Antibody design against the EPS8L1 PTB domain

The target is the PTB domain of human epidermal growth factor receptor kinase substrate 8-like protein 1: QYPVNHLVTFCLGEDDGVHTVEDASRKLAVMDSQGRVWAQEMLLRVSPDHVTLLDPASKEELESYPLGAIVRCDAVMPPGRSRSLLLLVCQEPERAQPDVHFFQGLRLGAELIREDIQGALHNYRSGRGE

The starting antibody Fv, with each chain numbered sequentially, is: VH: QVQLQESGPGLVKPSETLSLTCTVSGFSITYMNIHWVRQAPGKGLEWLGVISGSGRTDYNTPFTSRLTISVDTSKNQFSLKLSSVTAADTAVYYCARQYHNYFAHWGQGTLVTVSS VL: EIVLTQSPDFQSVTPKEKVTITCRASQSIGYMLHWYQQKPDQSPKLLIKHSSDLLSGIPSRFSGSGSGTDFTLTINSLEAEDAATYYCQQGGYPPVTFGQGTKLEIK

Backbone model:
Amino acid sequence: QYPVNHLVTFCLGEDDGVHTVEDASRKLAVMDSQGRVWAQEMLLRVSPDHVTLLDPASKEELESYPLGAIVRCDAVMPPGRSRSLLLLVCQEPERAQPDVHFFQGLRLGAELIREDIQGALHNYRSGRGE
Amino acid sequence: QVQLQESGPGLVKPSETLSLTCTVSGFSITYMNIHWVRQAPGKGLEWLGVISGSGRTDYNTPFTSRLTISVDTSKNQFSLKLSSVTAADTAVYYCARQYHNYFAHWGQGTLVTVSS
Amino acid sequence: EIVLTQSPDFQSVTPKEKVTITCRASQSIGYMLHWYQQKPDQSPKLLIKHSSDLLSGIPSRFSGSGSGTDFTLTINSLEAEDAATYYCQQGGYPPVTFGQGTKLEIK
Repeated sequence: QYPVNHLVTFCLGEDDGVHTVEDASRKLAVMDSQGRVWAQEMLLRVSPDHVTLLDPASKEELESYPLGAIVRCDAVMPPGRSRSLLLLVCQEPERAQPDVHFFQGLRLGAELIREDIQGALHNYRSGRGE
Repeated sequence: QVQLQESGPGLVKPSETLSLTCTVSGFSITYMNIHWVRQAPGKGLEWLGVISGSGRTDYNTPFTSRLTISVDTSKNQFSLKLSSVTAADTAVYYCARQYHNYFAHWGQGTLVTVSS
Repeated sequence: EIVLTQSPDFQSVTPKEKVTITCRASQSIGYMLHWYQQKPDQSPKLLIKHSSDLLSGIPSRFSGSGSGTDFTLTINSLEAEDAATYYCQQGGYPPVTFGQGTKLEIK
């Protein structure tokens, strides 16, 4: 489990001018400069089939992303930040547009969390006959 | 497990300042965002503003001149002050914890009546 | 700011009926629209997050749908305990805004 801050989520293609991860990073930077980013502490857990966000106090599940819905997992450095952020792009089957989620690692950096998730994604996809 | 409890006086005189607290139990408020929402009797929900555990605030535009939201991390409390109140400020006041961009946990609410 | 407009404002309903409440946003909010139930003298209770994600412990007769600007809350086979006021809410695009509410009463 990784303590993280959830920073913001964007809907790609629905938001004006936010069609790519690069657009989302620029929008985050603008929101940061305006004081409109409202970070929330969560625990991020990587499992063989999900990435799950938990409430640090109660341990209740807040959100869960099936590994099959995760289309991208990166560490990125948006303008105005001195450390990389974890970026997840999720595309659920019943939704028309993907989501982009930005997290800040609190103890471990985004690169280590990215590597753990990428390993889980690789194992998930390999178990399906690749 | 995370619990929110609003408290304050039930009655405030016109032109005075309404003061409320929201006490959080079960977890440290350091990165918690608390919103204040009110509801006049028989009316809908009206968002007042938000504060982070670090003290950053944002207020709904009609309230920017009268509203102050603050945090005391040593008491695990958030506070709201609304100055120059009138009968229009009579409402149930809620604090609510932000989850992502929705509110899964609300306090029970506290009624404040503005009356002479 | 994003204005959320609910319809209807009020509906008198009979148990076992299907009830539909709508919420329209003044601009696209994707699927970041949430629904709350509020009974008299109680705090709002989150029913559905992100348009269609039913919260744990909420009866399966509640469902939500929609994206962009048009959203729907559906109660299949209404029960007497569902008499309440329902609110839609968005918070993905500050400031936070609520719909004006839809009151359901039992005939």

Nothing here is measured in a laboratory: the structures are predicted, and each outcome reflects a model's score for the interface.

1. The first trial changes light methionine 32, which only grazes target Thr9, to valine. The design is less likely to bind, by the model, so the starting antibody remains the current lead. Valine makes no lasting contact, and the salt bridge from heavy Asp58 to target Arg36 disappears. A short, branched side chain may alter how the antibody sits.

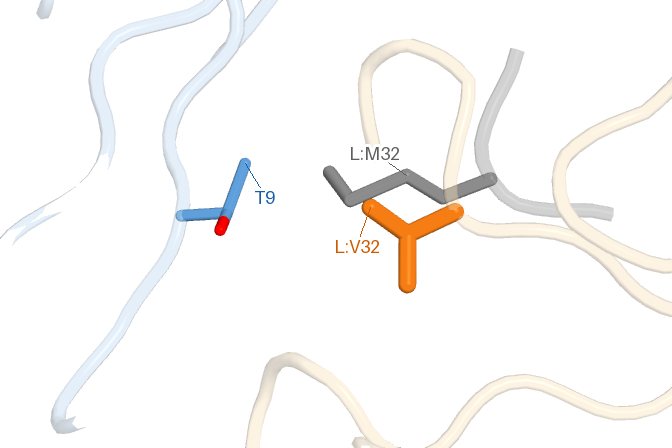
Light methionine 32 (gray) to valine (orange), beside target Thr9 (blue). Only one of the repeated predictions is pictured each time, with dashes for its possible hydrogen bonds; the text goes by what most predictions agree on, which may be fewer bonds.

2. Heavy asparagine 33 to aspartate comes with light tyrosine 31 to arginine. The asparagine hydrogen-bonds to the backbone of target Ala39, while the tyrosine lies against target Arg95 and bonds to Asp99. The pair is far inferior by the score and is dropped. The model cannot place the antibody reliably, so new contacts are unknown. Either new charge could be responsible.

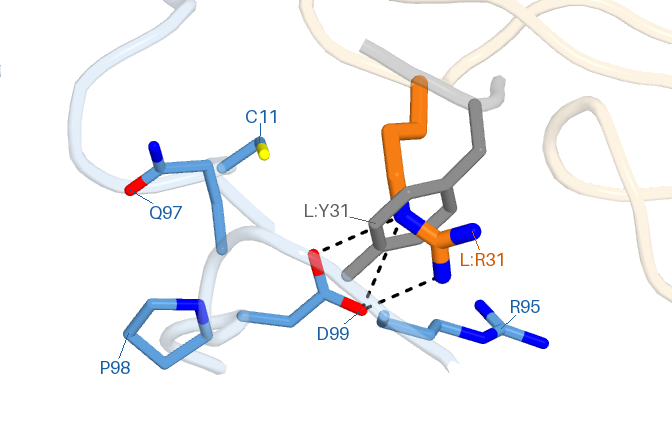
Light tyrosine 31 to arginine, near target Cys11, Arg95 and Asp99.

3. This trial changes heavy threonine 57 to phenylalanine and light lysine 49 to tryptophan. The threonine brushes target Trp38; the lysine, a framework residue, forms a salt bridge with target Glu63 and bonds to the Leu62 backbone. By the model, binding is less likely, and the current lead stands. Phenylalanine stays marginal and tryptophan holds neither of lysine's partners, making the loss of lysine the likelier cause.

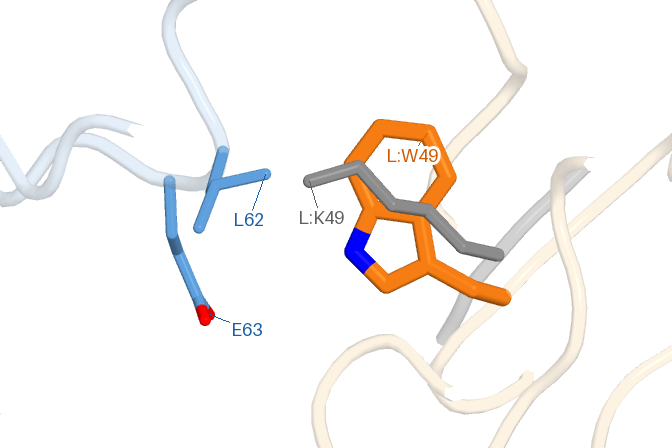
Light lysine 49 to tryptophan, with target Leu62 and Glu63.

4. Heavy arginine 56 to methionine replaces a CDR-H2 residue that bonds to the backbone of target Gly35 and Val37 and rests on Trp38. The result is superior by the score and becomes the current lead. Methionine has no stable contact, but heavy His35 and Trp47 now pack against target Trp38, and heavy Asp58 hydrogen-bonds to it. The gain may come indirectly, from a better seat for that ring.

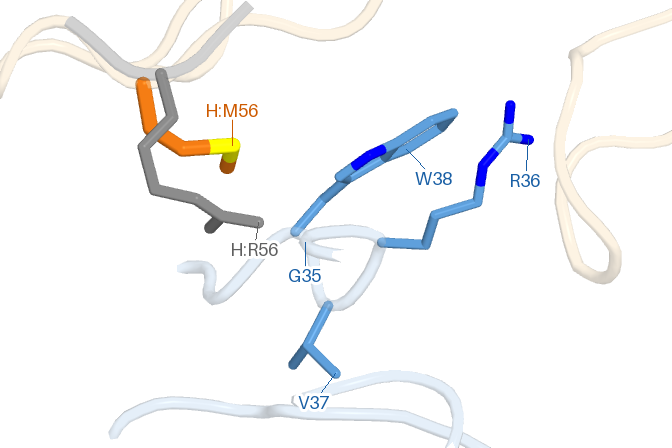
Heavy arginine 56 to methionine, beside target Gly35 through Trp38.

5. Three replacements come together: heavy aspartate 58 to isoleucine, light serine 52 to alanine and light proline 94 to tryptophan. The aspartate pairs with target Arg36 and bonds to Trp38, the serine has no regular partner, and the proline touches target Met31, Arg36 and Trp38. The design is inferior by the score and is set aside. Isoleucine and tryptophan both reach target Trp38, but aspartate's polar bonds vanish and heavy His35 and Trp47 leave the ring, possibly through crowding.

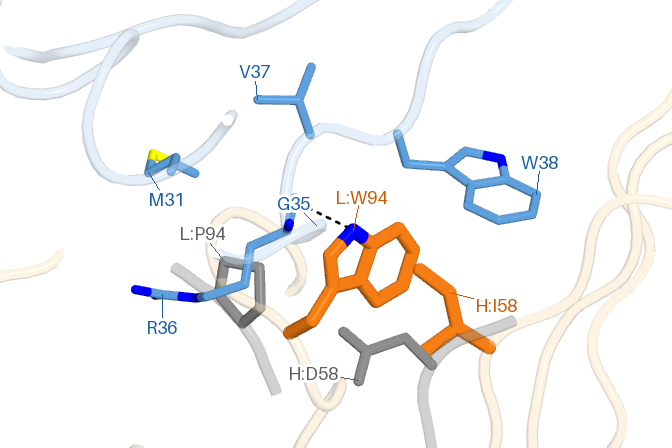
Light proline 94 to tryptophan and heavy aspartate 58 to isoleucine, around target Met31, Arg36 and Trp38.

6. Light isoleucine 29 to valine trims a CDR-L1 residue that scarcely reaches target Cys11. The score is essentially unchanged, as is the current lead. Valine has no persistent contact, and gains and losses elsewhere seem to cancel.

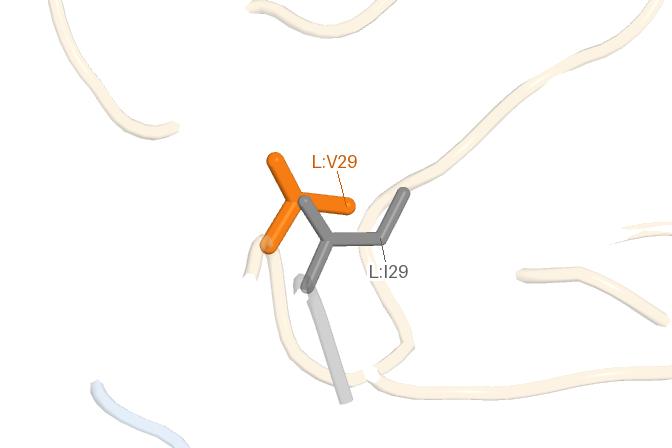
Light isoleucine 29 to valine, with no target residue close enough to show.

7. Light tyrosine 93 to isoleucine alters a CDR-L3 residue in faint contact with target Phe10, Cys11 and Lys27. Binding is about as likely as before, by the model, and tyrosine stays. Isoleucine merely skims target Glu14, suggesting that neither side chain contributes much in this pose.

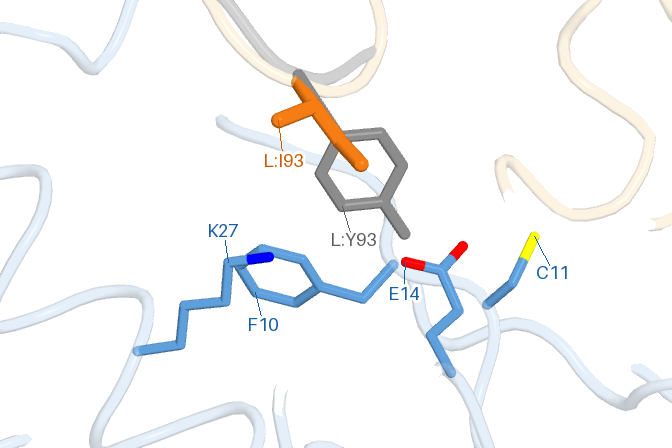
Light tyrosine 93 to isoleucine, near target Phe10, Cys11, Glu14 and Lys27.

8. Heavy histidine 100 to phenylalanine is paired with light proline 94 to leucine. The histidine sits against target His6 and Glu63, the proline against target Met31, Arg36 and Trp38. The model finds this design less likely to bind, and it is not kept. Phenylalanine retains histidine's contacts and adds target Met42, whereas leucine keeps only target Trp38. Heavy Trp47 and Val50 lose that ring, which may matter, though neither replacement is tested alone.

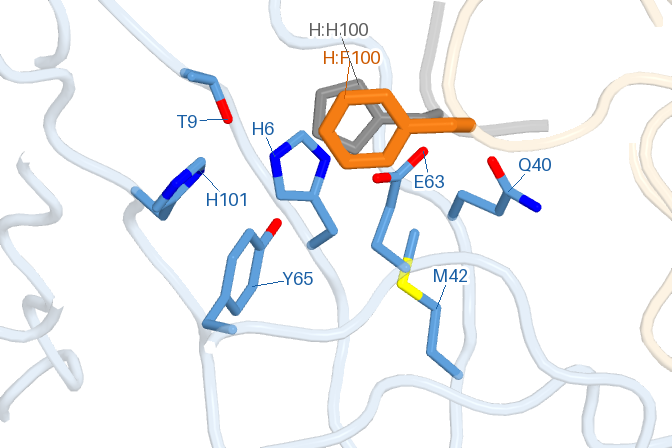
Heavy histidine 100 to phenylalanine, among target His6, Gln40, Met42 and Glu63.

9. The replacements are heavy aspartate 58 to tyrosine, light methionine 32 to arginine and light proline 94 to glutamate. The aspartate and proline both contact target Arg36 and Trp38, and the methionine now lies on target Thr9 and Cys11. The design is more likely to bind, by the model, and all three carry forward. In a shifted pose, tyrosine packs against target Trp38, arginine pairs with target Asp15, and glutamate takes over the salt bridge to target Arg36. Matching charges at both sites plausibly helps.

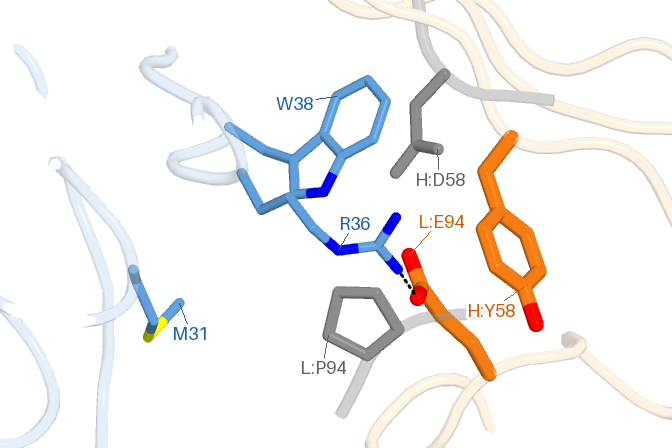
Light proline 94 to glutamate and heavy aspartate 58 to tyrosine, with target Met31, Arg36 and Trp38.

10. Light tyrosine 93 to phenylalanine removes the hydroxyl from a ring now just within reach of target Glu14 and Asp15. The variant is about level by the score and is not adopted. Phenylalanine makes the same slight contacts, so the hydroxyl appears dispensable in this setting.

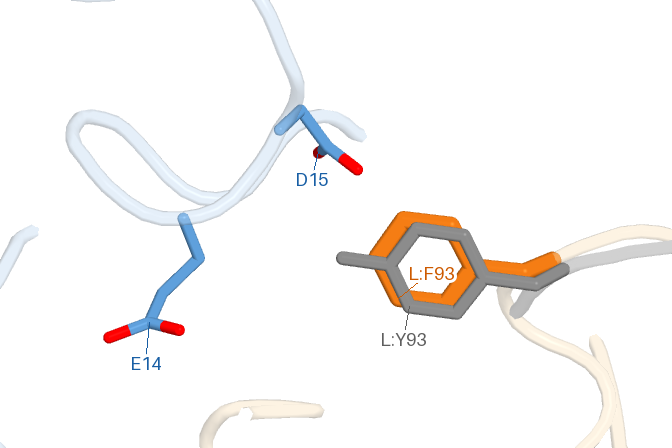
Light tyrosine 93 to phenylalanine, beside target Glu14 and Asp15.

11. Heavy asparagine 33 to aspartate is combined with light arginine 32 to methionine and light glutamate 94 to proline. The asparagine bonds to the backbone of target Trp38 and Ala39; the light residues pair with target Asp15 and Arg36, respectively. By the score the result is far inferior, and it is discarded. The pose moves, both salt bridges go, and aspartate bonds to the target Trp38 side chain instead. Unlike asparagine, charged aspartate cannot donate a hydrogen bond, which may add to the damage.

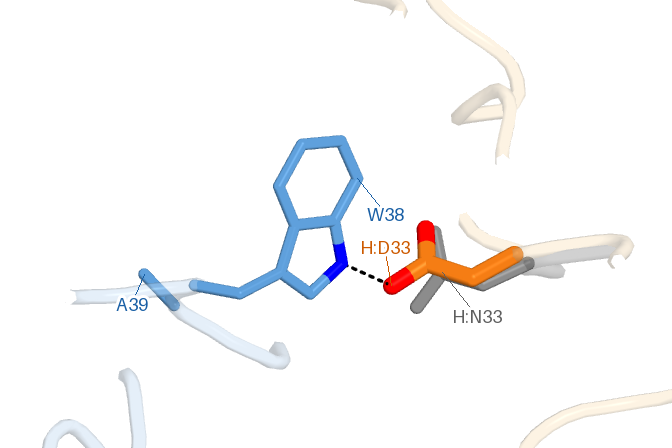
Heavy asparagine 33 to aspartate, near target Trp38 and Ala39, with the old binder laid onto the new pose.

12. Heavy methionine 56 to serine accompanies light tyrosine 31 to arginine. The methionine now covers target Gly35 through Trp38; the tyrosine rests on target Arg95 and bonds to the backbone on either side. Binding is far less likely, by the model, and the current lead holds. No dependable pose emerges. Since trial 2 shares the arginine, repulsion from target Arg95 is a reasonable but unproven explanation.

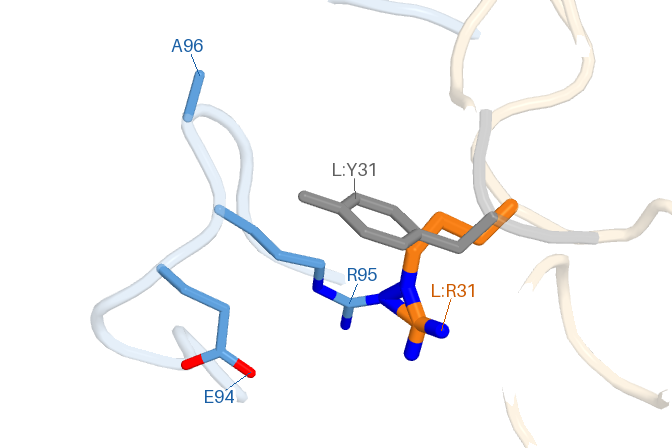
Light tyrosine 31 to arginine, with target Glu94, Arg95 and Ala96.

13. Light lysine 49 to asparagine changes only the residue that engages target Glu63 and the Leu62 backbone. It proves far inferior by the score, so lysine stays. Asparagine preserves the backbone bond but loses the salt bridge. Together with trial 3, this suggests that the site needs a long, positively charged side chain.

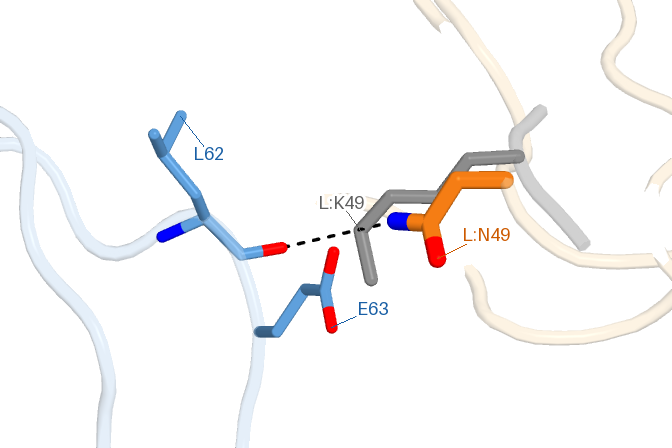
Light lysine 49 to asparagine, with target Leu62 and Glu63.

14. Heavy methionine 56 to arginine comes with light glutamate 94 to leucine. The methionine lies along target Gly35 through Trp38, and the glutamate pairs with target Arg36. Superior by the score, this design becomes the current lead. Arginine regains its bonds to the target backbone, while leucine packs against target Arg36 and Trp38 and bonds to Arg36 through its own backbone. Heavy Tyr58 also bonds to target Arg36. Given trial 4, either leucine supplies the gain or the preference at heavy 56 depends on its neighbors.

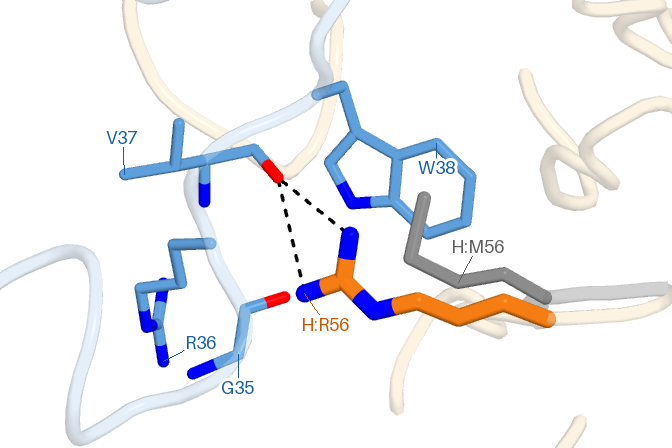
Heavy methionine 56 to arginine, beside target Gly35 through Trp38, with the old binder laid onto the new pose.

15. This trial takes heavy tyrosine 58 to glycine, heavy tyrosine 99 to leucine and light valine 96 to threonine. The first tyrosine contacts target Arg36 and Trp38, the second target Leu62, and the valine nothing consistently. The design is less likely to bind, by the model, and is dropped. Leucine still meets target Leu62 and threonine remains unengaged. Glycine gives up nearly all of the ring's contacts, the most visible candidate for the decline.

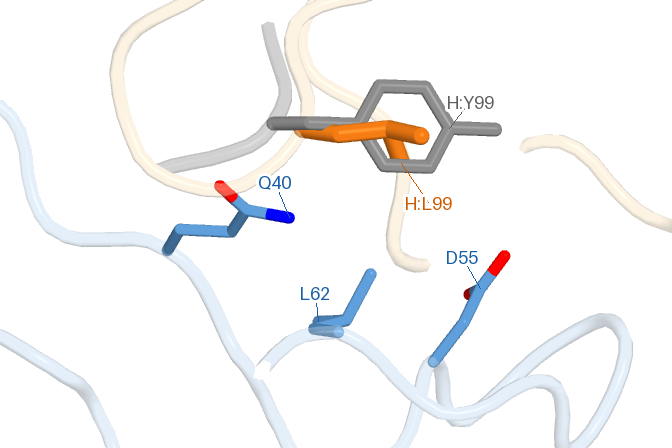
Heavy tyrosine 99 to leucine, near target Gln40, Asp55 and Leu62.

16. Light arginine 32 to tryptophan joins light leucine 94 to serine. The arginine contacts target Thr9 and pairs with Asp15; the leucine lies against target Arg36 and Trp38. The model rates binding far less likely, and neither is kept. Tryptophan holds target Thr9 but offers Asp15 only a hydrogen bond, and serine loses target Trp38. Lost charge pairing and lost packing may both contribute.

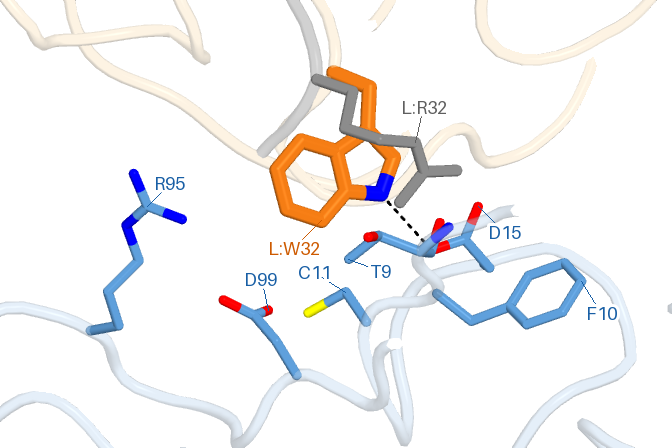
Light arginine 32 to tryptophan, among target Thr9, Asp15 and Asp99.

17. In CDR-H3, heavy glutamine 98 to glutamate is made alongside heavy asparagine 101 to lysine. The glutamine hydrogen-bonds with target Gln40 and the Trp38 backbone, while the asparagine has no lasting partner. The pair is superior by the score and enters the current lead. Glutamate bonds to the target Trp38 side chain; lysine packs on that residue and bonds to target His6 and the backbone of Leu7 and Trp38. Lysine's reach probably puts an idle position to work, although the two effects cannot be separated.

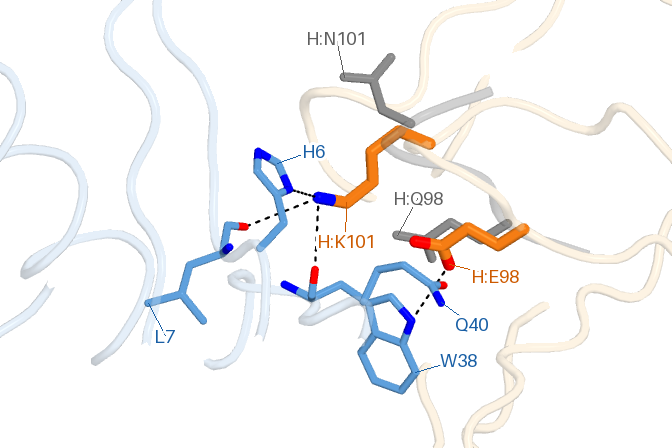
Heavy glutamine 98 to glutamate and heavy asparagine 101 to lysine, with target His6, Leu7, Trp38 and Gln40.

18. Heavy tyrosine 99 to leucine is tried with light tyrosine 93 to phenylalanine. The heavy tyrosine touches target Leu62; the light one now packs against target Phe10, Lys27 and Met31 and bonds to Asp15. The variant is inferior by the score, leaving the current lead in place. Leucine keeps its contact, but phenylalanine retains only target Met31. The hydroxyl that seemed dispensable in trial 10 may now matter, though heavy Leu99, also present in trial 15, could share the blame.

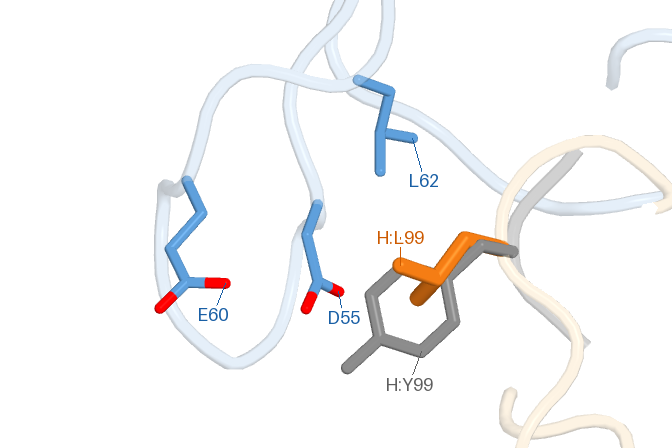
Heavy tyrosine 99 to leucine, near target Asp55, Glu60 and Leu62.

The best design comes from trial 17 and is far more likely to bind than the start, by the model, with a confidently predicted interface. It differs from the start at heavy Tyr58, Glu98 and Lys101 and light Arg32 and Leu94: VH: QVQLQESGPGLVKPSETLSLTCTVSGFSITYMNIHWVRQAPGKGLEWLGVISGSGRTYYNTPFTSRLTISVDTSKNQFSLKLSSVTAADTAVYYCAREYHKYFAHWGQGTLVTVSS VL: EIVLTQSPDFQSVTPKEKVTITCRASQSIGYRLHWYQQKPDQSPKLLIKHSSDLLSGIPSRFSGSGSGTDFTLTINSLEAEDAATYYCQQGGYLPVTFGQGTKLEIK

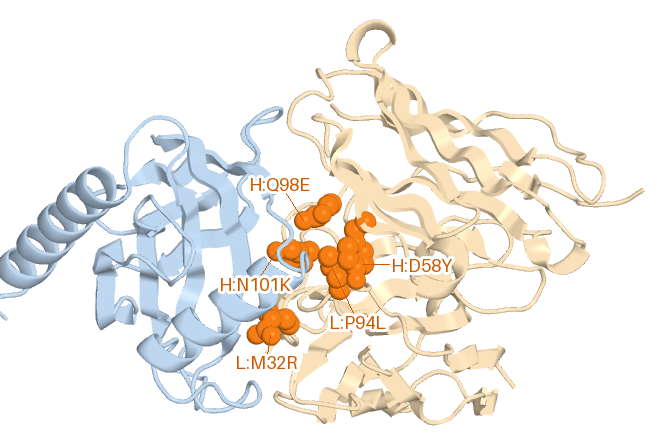
The final complex, with the target pale blue, the binder pale orange and the changed side chains as orange spheres.

The predictions favor a binder that surrounds target Trp38 with packing and hydrogen bonds, here from heavy Asn33, Val50, Ser52, Arg56, Glu98 and Lys101, while heavy Tyr58 and light Leu94 hold target Arg36. They also favor long, positive side chains facing the target's acids: light Lys49 at Glu63, the clearest single case, and light Arg32 at Asp15. Tyrosines suit light 31, light 93 and heavy 99, and histidine at heavy 100 links target His6 and Glu63.

The predictions argue against removing the charge at light 49 or placing valine at light 32. On evidence from combined replacements only, they also disfavor arginine at light 31, aspartate at heavy 33, leucine at heavy 99, and very small side chains at heavy 58 or light 94.